# Nanobody variants against a resolvase

The target is a resolvase from Gammaproteobacteria: MLSAGLASARARGRNGGRPYKMTPVKLRLAMASMGQSETKVSTLCQELGITRQTLYRHISPVGQLRADGIKLLNRG

The starting nanobody, numbered sequentially rather than by an antibody scheme: QLQLVESGGGLVQAGGSMRLSCAASRNIANFVVGWHRQAPGKQRELVAKIQLDVISYADSVKGRFTISRDNTKNTVYLQMNSLKVEDTAVYYCAASDGDGYWAYWGQGTQVTVSS

A model of the two together, with the target as the first chain:
């Protein structure tokens, strides 16, 4: 499952290595969480391995997909 | 413009069930639709929302409430089971079309749960 290149990226990603990109799996998790009063956006970003900027590029604070989010889910 | 109309509220005994409906004036398949409630003296809270096939609930209603949508009728439902006195509130249907806030609101329907 993990390749050598993927393992290297994971080893550095949390501490300022290459930025992680949004994936359909991560976006569906964000859709479920965004807009709920108990959701802490900083914790969500940390758990998904994405920046706040990347999150908001794809989804609004109330959980509405933005254009980049719709495109990502429709890549199929 | 989008208009939302709630129905189905009323008086119910604790432990009972009730189904709320939110009829929309046009197709809402691409909107986020959410059920909110406001109890006396409390701030309004989101209890359930749906966008595409993704559904979520506030912790206080998980396992008891179910949101669903019938796009052929432009209607969103909230099935409320195992109702508690604490669920007493005005329930509002709301929708968002992409700008990060709930832009469209119904007038609300009162749900009163008696012990």
């Amino acid at each position: 499952m993990l390749s050598a290149g993927l393992a290297s990226a994971r080893a550095r990603g949390r501490n300022g290595g290459r930025p992680y990109k949004m994936t359909p799996v991560k976006l569906r998790l964000a859709m479920a969480s965004m807009g709920q009063s108990e959701t802490k956006v900083s914790t969500l970003c940390q758990e998904l391995g994405i920046t706040r900027q990347t999150l908001y590029r794809h989804i609004s604070p109330v959980g509405q997909l933005r254009a980049d989010g719709i495109k990502l889910l429709n890549r199929g | 413009q989008l208009q939302l109309v709630e129905s189905g509220g009323g008086l119910v005994q604790a432990g009972g069930s009730m189904r709320l409906s939110c009829a929309a004036s046009r197709n809402i398949a691409n909107f986020v639709v959410g059920w909110h409630r406001q109890a006396p003296g409390k701030q309004r809270e989101l209890v359930a929302k749906i966008q595409l096939d993704v559904i979520s609930y506030a912790d206080s209603v998980k396992g008891r409430f179910t949101i669903s949508r019938d796009n052929t009728k432009n209607t969103v439902y909230l099935q409320m089971n195992s109702l508690k006195v604490e669920d007493t509130a005005v329930y509002y249907c709301a929708a968002s079309d992409g700008d990060g806030y709930w832009a469209y609101w119904g007038q609300g329907t009162q749900v009163t749960v008696s012990s």

None of these binders has been made or assayed; all structures and binding effects are predictions.

Mutant 1. G100P changes a CDR3 glycine that only grazes the target's Ser60, Pro61 and Val62. The substitution is predicted to be helpful, and the mutant becomes the parent. Pro100 rests against target Pro61, and the binder's Gln51 gains hydrogen bonds to target Gln64 and the Gly63 backbone. Proline probably adds nonpolar contact while stiffening the loop.

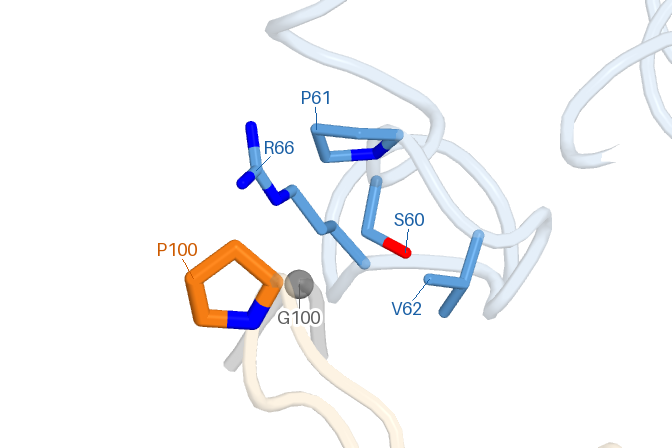
G100P with target Ser60, Pro61, Val62 and Arg66; close-ups show the old side chain in gray, the new one in orange and target residues in blue. In every panel, a dashed line is a polar contact in that particular model; only those that persist from model to model count as bonds in the text.

Mutant 2. S56N replaces a CDR2 serine that lies against target Ala32 and hydrogen-bonds to its backbone and to target Gln36. The result is a large predicted loss, so Ser56 stays. The mutant cannot be placed reliably on the target. Serine's small hydroxyl may fit a space too tight for the longer amide.

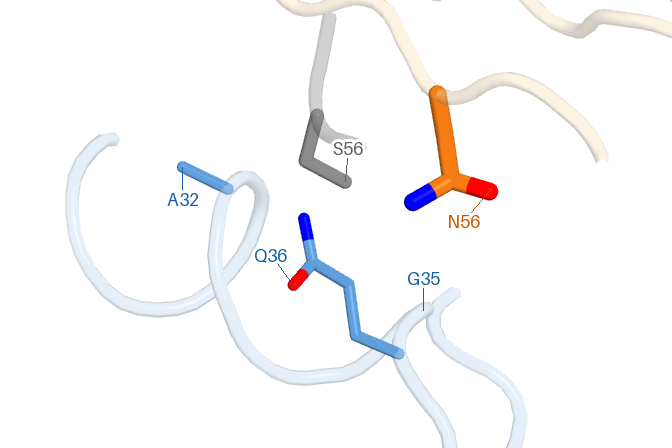
S56N with target Ala32, Gly35 and Gln36.

Mutant 3. F31I exchanges a CDR1 phenylalanine, in marginal contact with target Gln64, for isoleucine. This mutant is far superior by the score and becomes the parent. Ile31 has equally little contact with Gln64, so the contacts do not explain the gain.

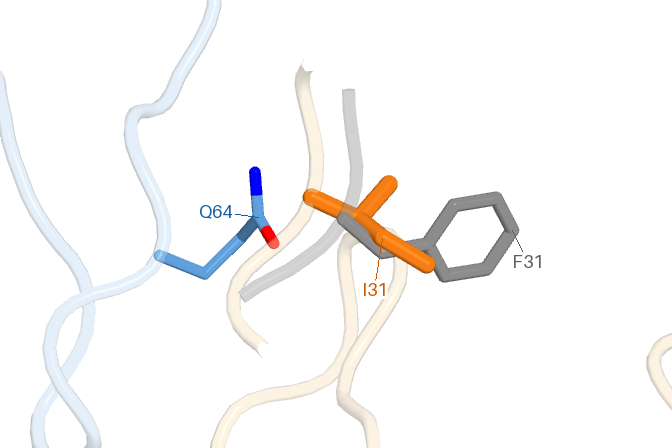
F31I with target Gln64.

Mutant 4. W102V shrinks the CDR3 tryptophan that leans on target Val62. The predicted effect is strongly negative, and the parent is retained. No dependable model of the complex emerges. Valine is probably too small to cover this nonpolar loop residue as the indole ring does.

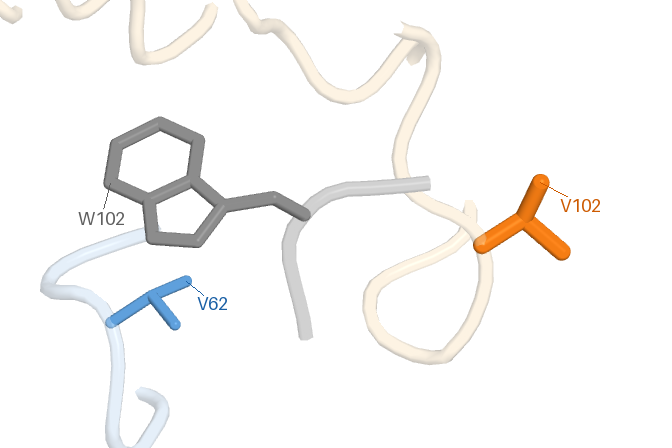
W102V laid onto the parent's pose, with target Val62.

Mutant 5. G98R puts a long, charged side chain on a CDR3 glycine that brushes target Gln64. The mutant is a much poorer predicted binder and is dropped. Arg98 only skims target Val62. The binder's Asn30 and Val32 lose their backbone hydrogen bonds to Gln64, and Val32 shifts its packing from Gln64 to target Gly63. Binder Lys49 and Ser96 gain hydrogen bonds to the target backbone at Ala32 and Val62, respectively, but these apparently cannot replace CDR1's hold on Gln64.

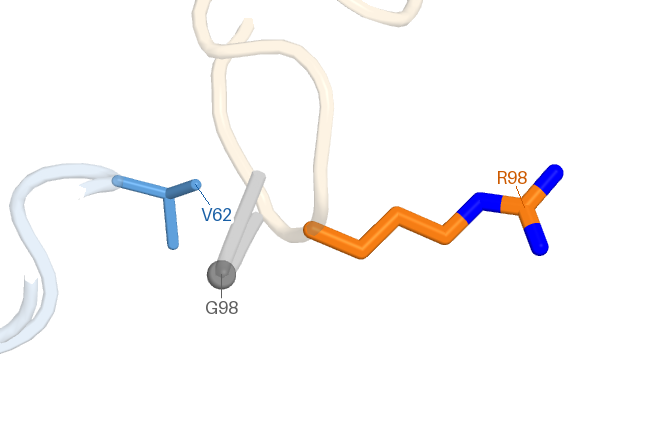
G98R with target Val62, the parent laid onto the mutant's pose.

Mutant 6. V54W enlarges the CDR2 valine that sits against Met31 and Ala32 in a target helix. It is predicted to be very harmful, and Val54 is kept. The modelled binding mode is too uncertain to give contacts. A likely reason for the loss is that tryptophan lacks room against the helix.

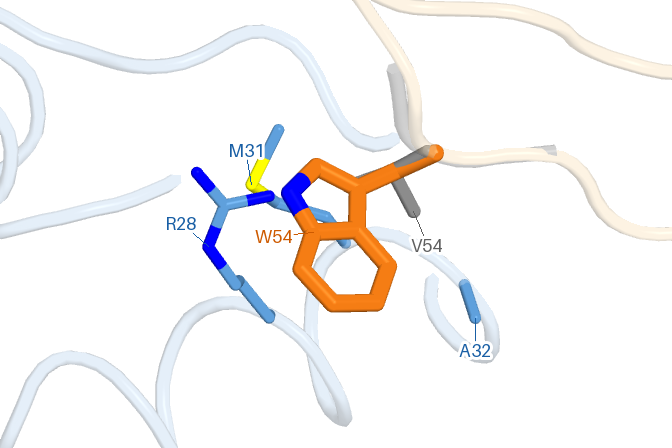
V54W laid onto the parent's pose, with target Arg28, Met31 and Ala32.

Mutant 7. G98T gives the CDR3 glycine near target Gln64 a small, polar, branched side chain. By the score it is far inferior to the parent, which stands. Thr98 makes scant contact with target Val62, and binder Tyr101 now settles against that residue. Gln64 loses its hydrogen bonds to binder Asn30 and Gln51, along with Gln51's packing. Since arginine and threonine both disturb contacts with Gln64, the position may need glycine's small size or backbone freedom.

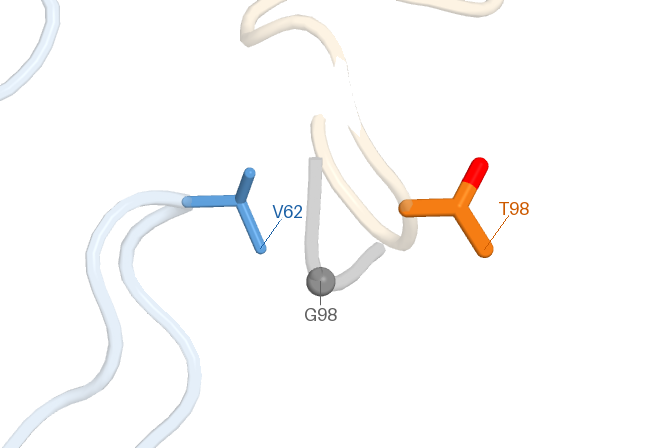
G98T with target Val62, the parent laid onto the mutant's pose.

Mutant 8. Q51I makes a CDR2 glutamine nonpolar. Gln51 nestles among target Met31, Gln64 and Leu65, hydrogen-bonding to Gln64 and to the backbones of Gly63 and Leu65. A large predicted loss follows, and the substitution is discarded. The mutant has no trustworthy placement, plausibly because isoleucine's side chain can form none of those hydrogen bonds.

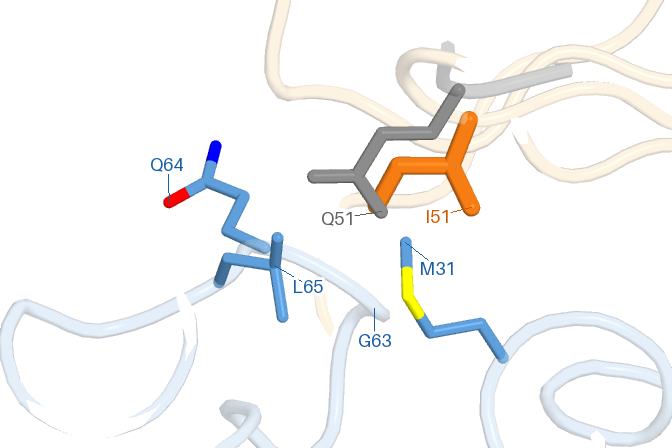
Q51I with target Met31, Gly63, Gln64 and Leu65.

Mutant 9. S56N recurs, now in a parent carrying Ile31, where Ser56 still engages target Ala32 and Gln36. The predicted effect is again strongly negative, and the parent is unchanged. The complex is once more poorly defined, which suggests a local problem that F31I does not relieve.

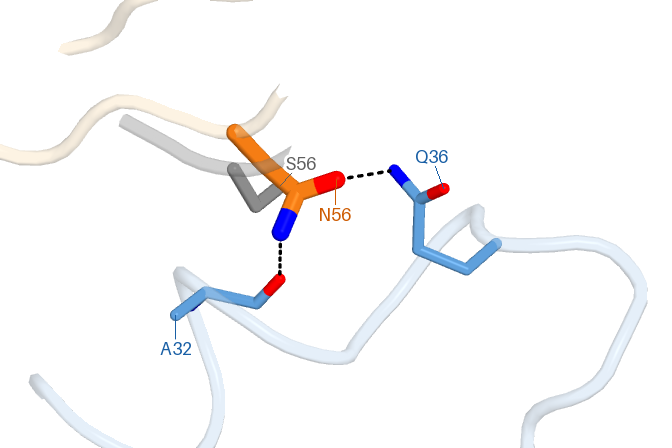
S56N with target Ala32 and Gln36.

Mutant 10. Q51N keeps the amide but shortens the side chain that spans target Met31 and the Gly63 to Leu65 stretch. This is a far poorer predicted binder, so Gln51 remains. Asn51 retains the Met31 contact and the hydrogen bond to the Gly63 backbone, but no longer engages Gln64 or Leu65. Reach appears to matter as well as polarity.

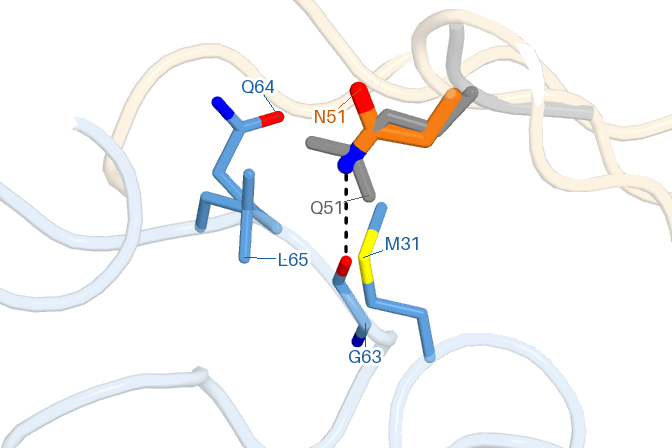
Q51N with target Met31, Gly63, Gln64 and Leu65.

Mutant 11. S96I places isoleucine at a CDR3 serine that lightly contacts target Val62 and Gln64. The substitution is predicted to be highly harmful and is not carried forward. How the mutant would sit on the target is unclear. A branched, nonpolar side chain may crowd the target loop where serine fits.

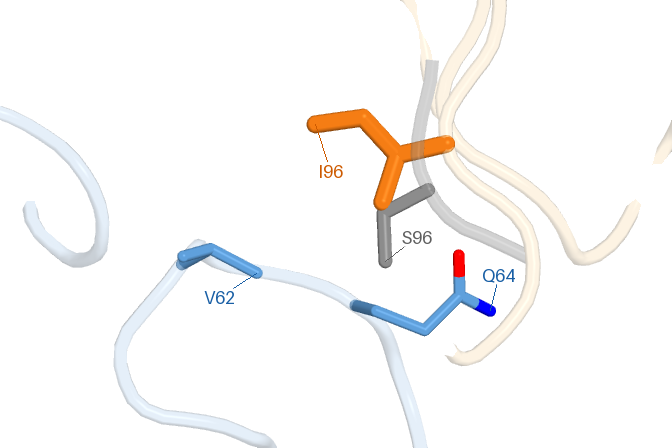
S96I with target Val62 and Gln64.

Mutant 12. Y101G removes the side chain of a CDR3 tyrosine at the fringe of target Val62. It brings a predicted gain, and the mutant becomes the parent. Gly101 is just as peripheral, so the contacts offer no explanation. Glycine might let the backbone beside binder Pro100 turn more easily.

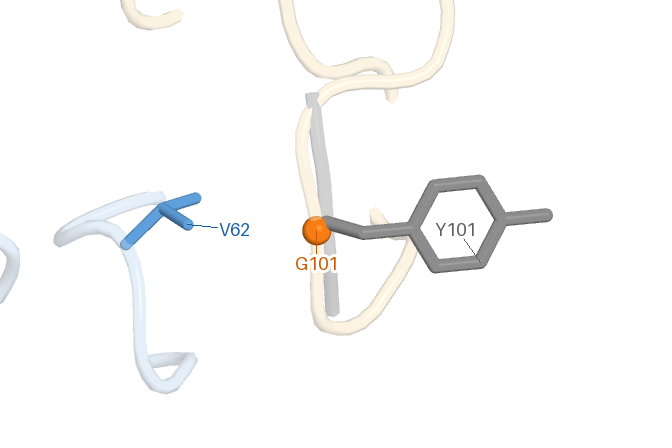
Y101G with target Val62.

Mutant 13. G101L adds a nonpolar side chain to that same glycine, which hardly meets target Val62. The mutant is inferior by the score, and Gly101 stays. Leu101 makes no more than glancing contact with Val62. As both leucine and tyrosine rank below glycine, bulk here may constrain the loop without adding useful contact.

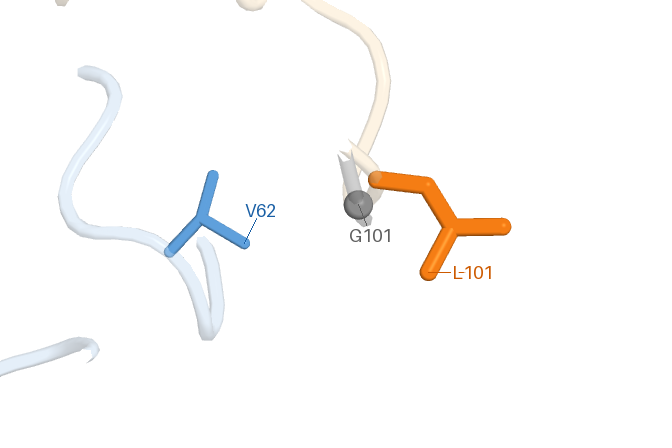
G101L with target Val62.

Mutant 14. Q51V puts a short, branched residue in place of the glutamine that links target Met31 with Gly63, Gln64 and Leu65. The predicted loss is large, and the parent is kept. Val51 scarcely reaches Met31 and Gly63, although binder Val32 gains contact with Gly63. Together with isoleucine and asparagine, this suggests that the site needs both glutamine's length and its amide.

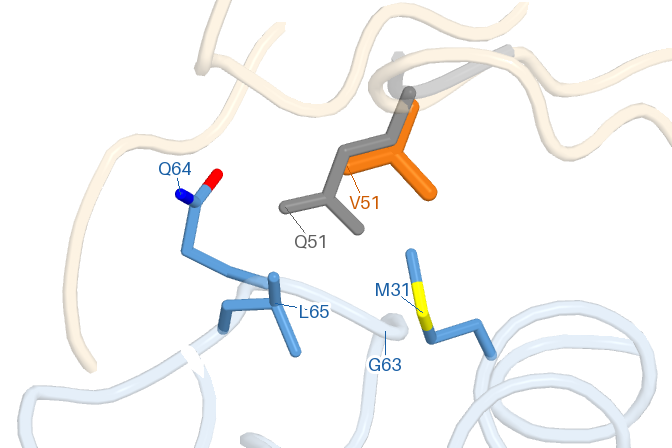
Q51V with target Met31, Gly63, Gln64 and Leu65.

Mutant 15. S56I swaps the serine that hydrogen-bonds to target Gln36 and the Ala32 backbone for a larger, nonpolar residue. Its predicted effect is strongly negative, so it is set aside. Ile56 lies against both residues but hydrogen-bonds to neither. Binder Leu46 loses contact with Gln36, and binder Gln51 loses its bond to the target's Gly63 backbone, while binder Lys49 gains one to the target's Val62 backbone. Like asparagine, isoleucine seems unable to stand in for a compact hydroxyl.

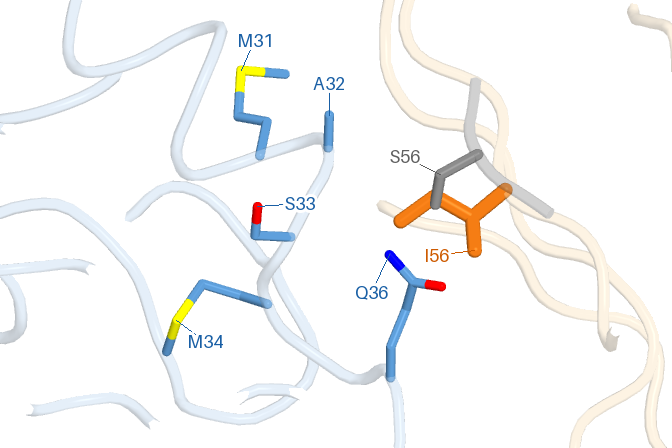
S56I with target Met31, Ala32, Ser33, Met34 and Gln36.

Mutant 16. V32P alters a CDR1 valine that rests on target Gln64 and hydrogen-bonds to it through the backbone. The mutant is a much poorer predicted binder and is not kept. Pro32 still contacts Gln64, but the hydrogen bond is gone, as are those from binder Asn30 and Gln51. Binder Ser96 and Gly98 bond to Gln64 instead. Proline lacks a backbone NH and restricts the chain's shape, either of which could upset the original network.

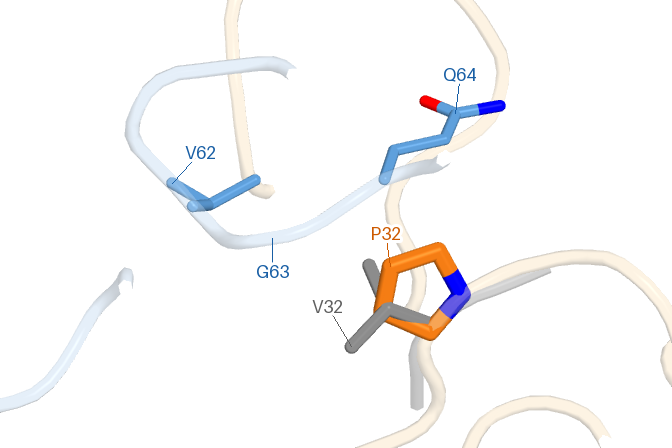
V32P with target Val62, Gly63 and Gln64.

The best design carries F31I, G100P and Y101G. It is far superior to the start by the score, and its interface is modelled with confidence.

Its sequence is: QLQLVESGGGLVQAGGSMRLSCAASRNIANIVVGWHRQAPGKQRELVAKIQLDVISYADSVKGRFTISRDNTKNTVYLQMNSLKVEDTAVYYCAASDGDPGWAYWGQGTQVTVSS

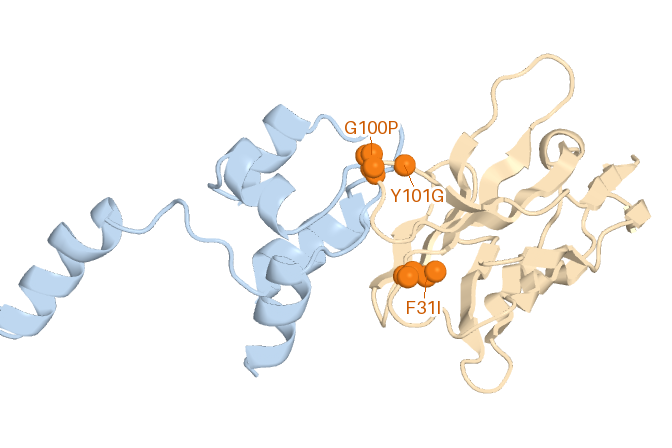
The final complex, with the target in pale blue, the binder in pale orange and the side chains that differ from the start as orange spheres.

The predictions favor a binder that holds two target patches together: Arg28 to Gln36, and the loop from Pro61 to Leu65. Binder Gln51 bridges them with a long, hydrogen-bonding side chain. At the first patch, the favored binder residues are a compact, nonpolar Val54 and a small, hydroxyl-bearing Ser56. Binder Lys49 also bonds to the target backbone at Met31 and Met34, Asp53 forms a salt bridge with target Arg28, and Leu46 contacts target Gln36, though no mutant probes these three.

At the target loop, the predictions favor backbone hydrogen bonds from binder Asn30 and Val32 to Gln64, a small Ser96 beside it, a broad Trp102 against Val62 and Pro100 against Pro61. They also prefer the binder's Ile31, Gly98 and Gly101, despite little direct contact. The changes to avoid in the binder are added bulk at 54, 56, 96, 98 or 101, a shorter or nonpolar residue at 51, a small one at 102, and proline at 32.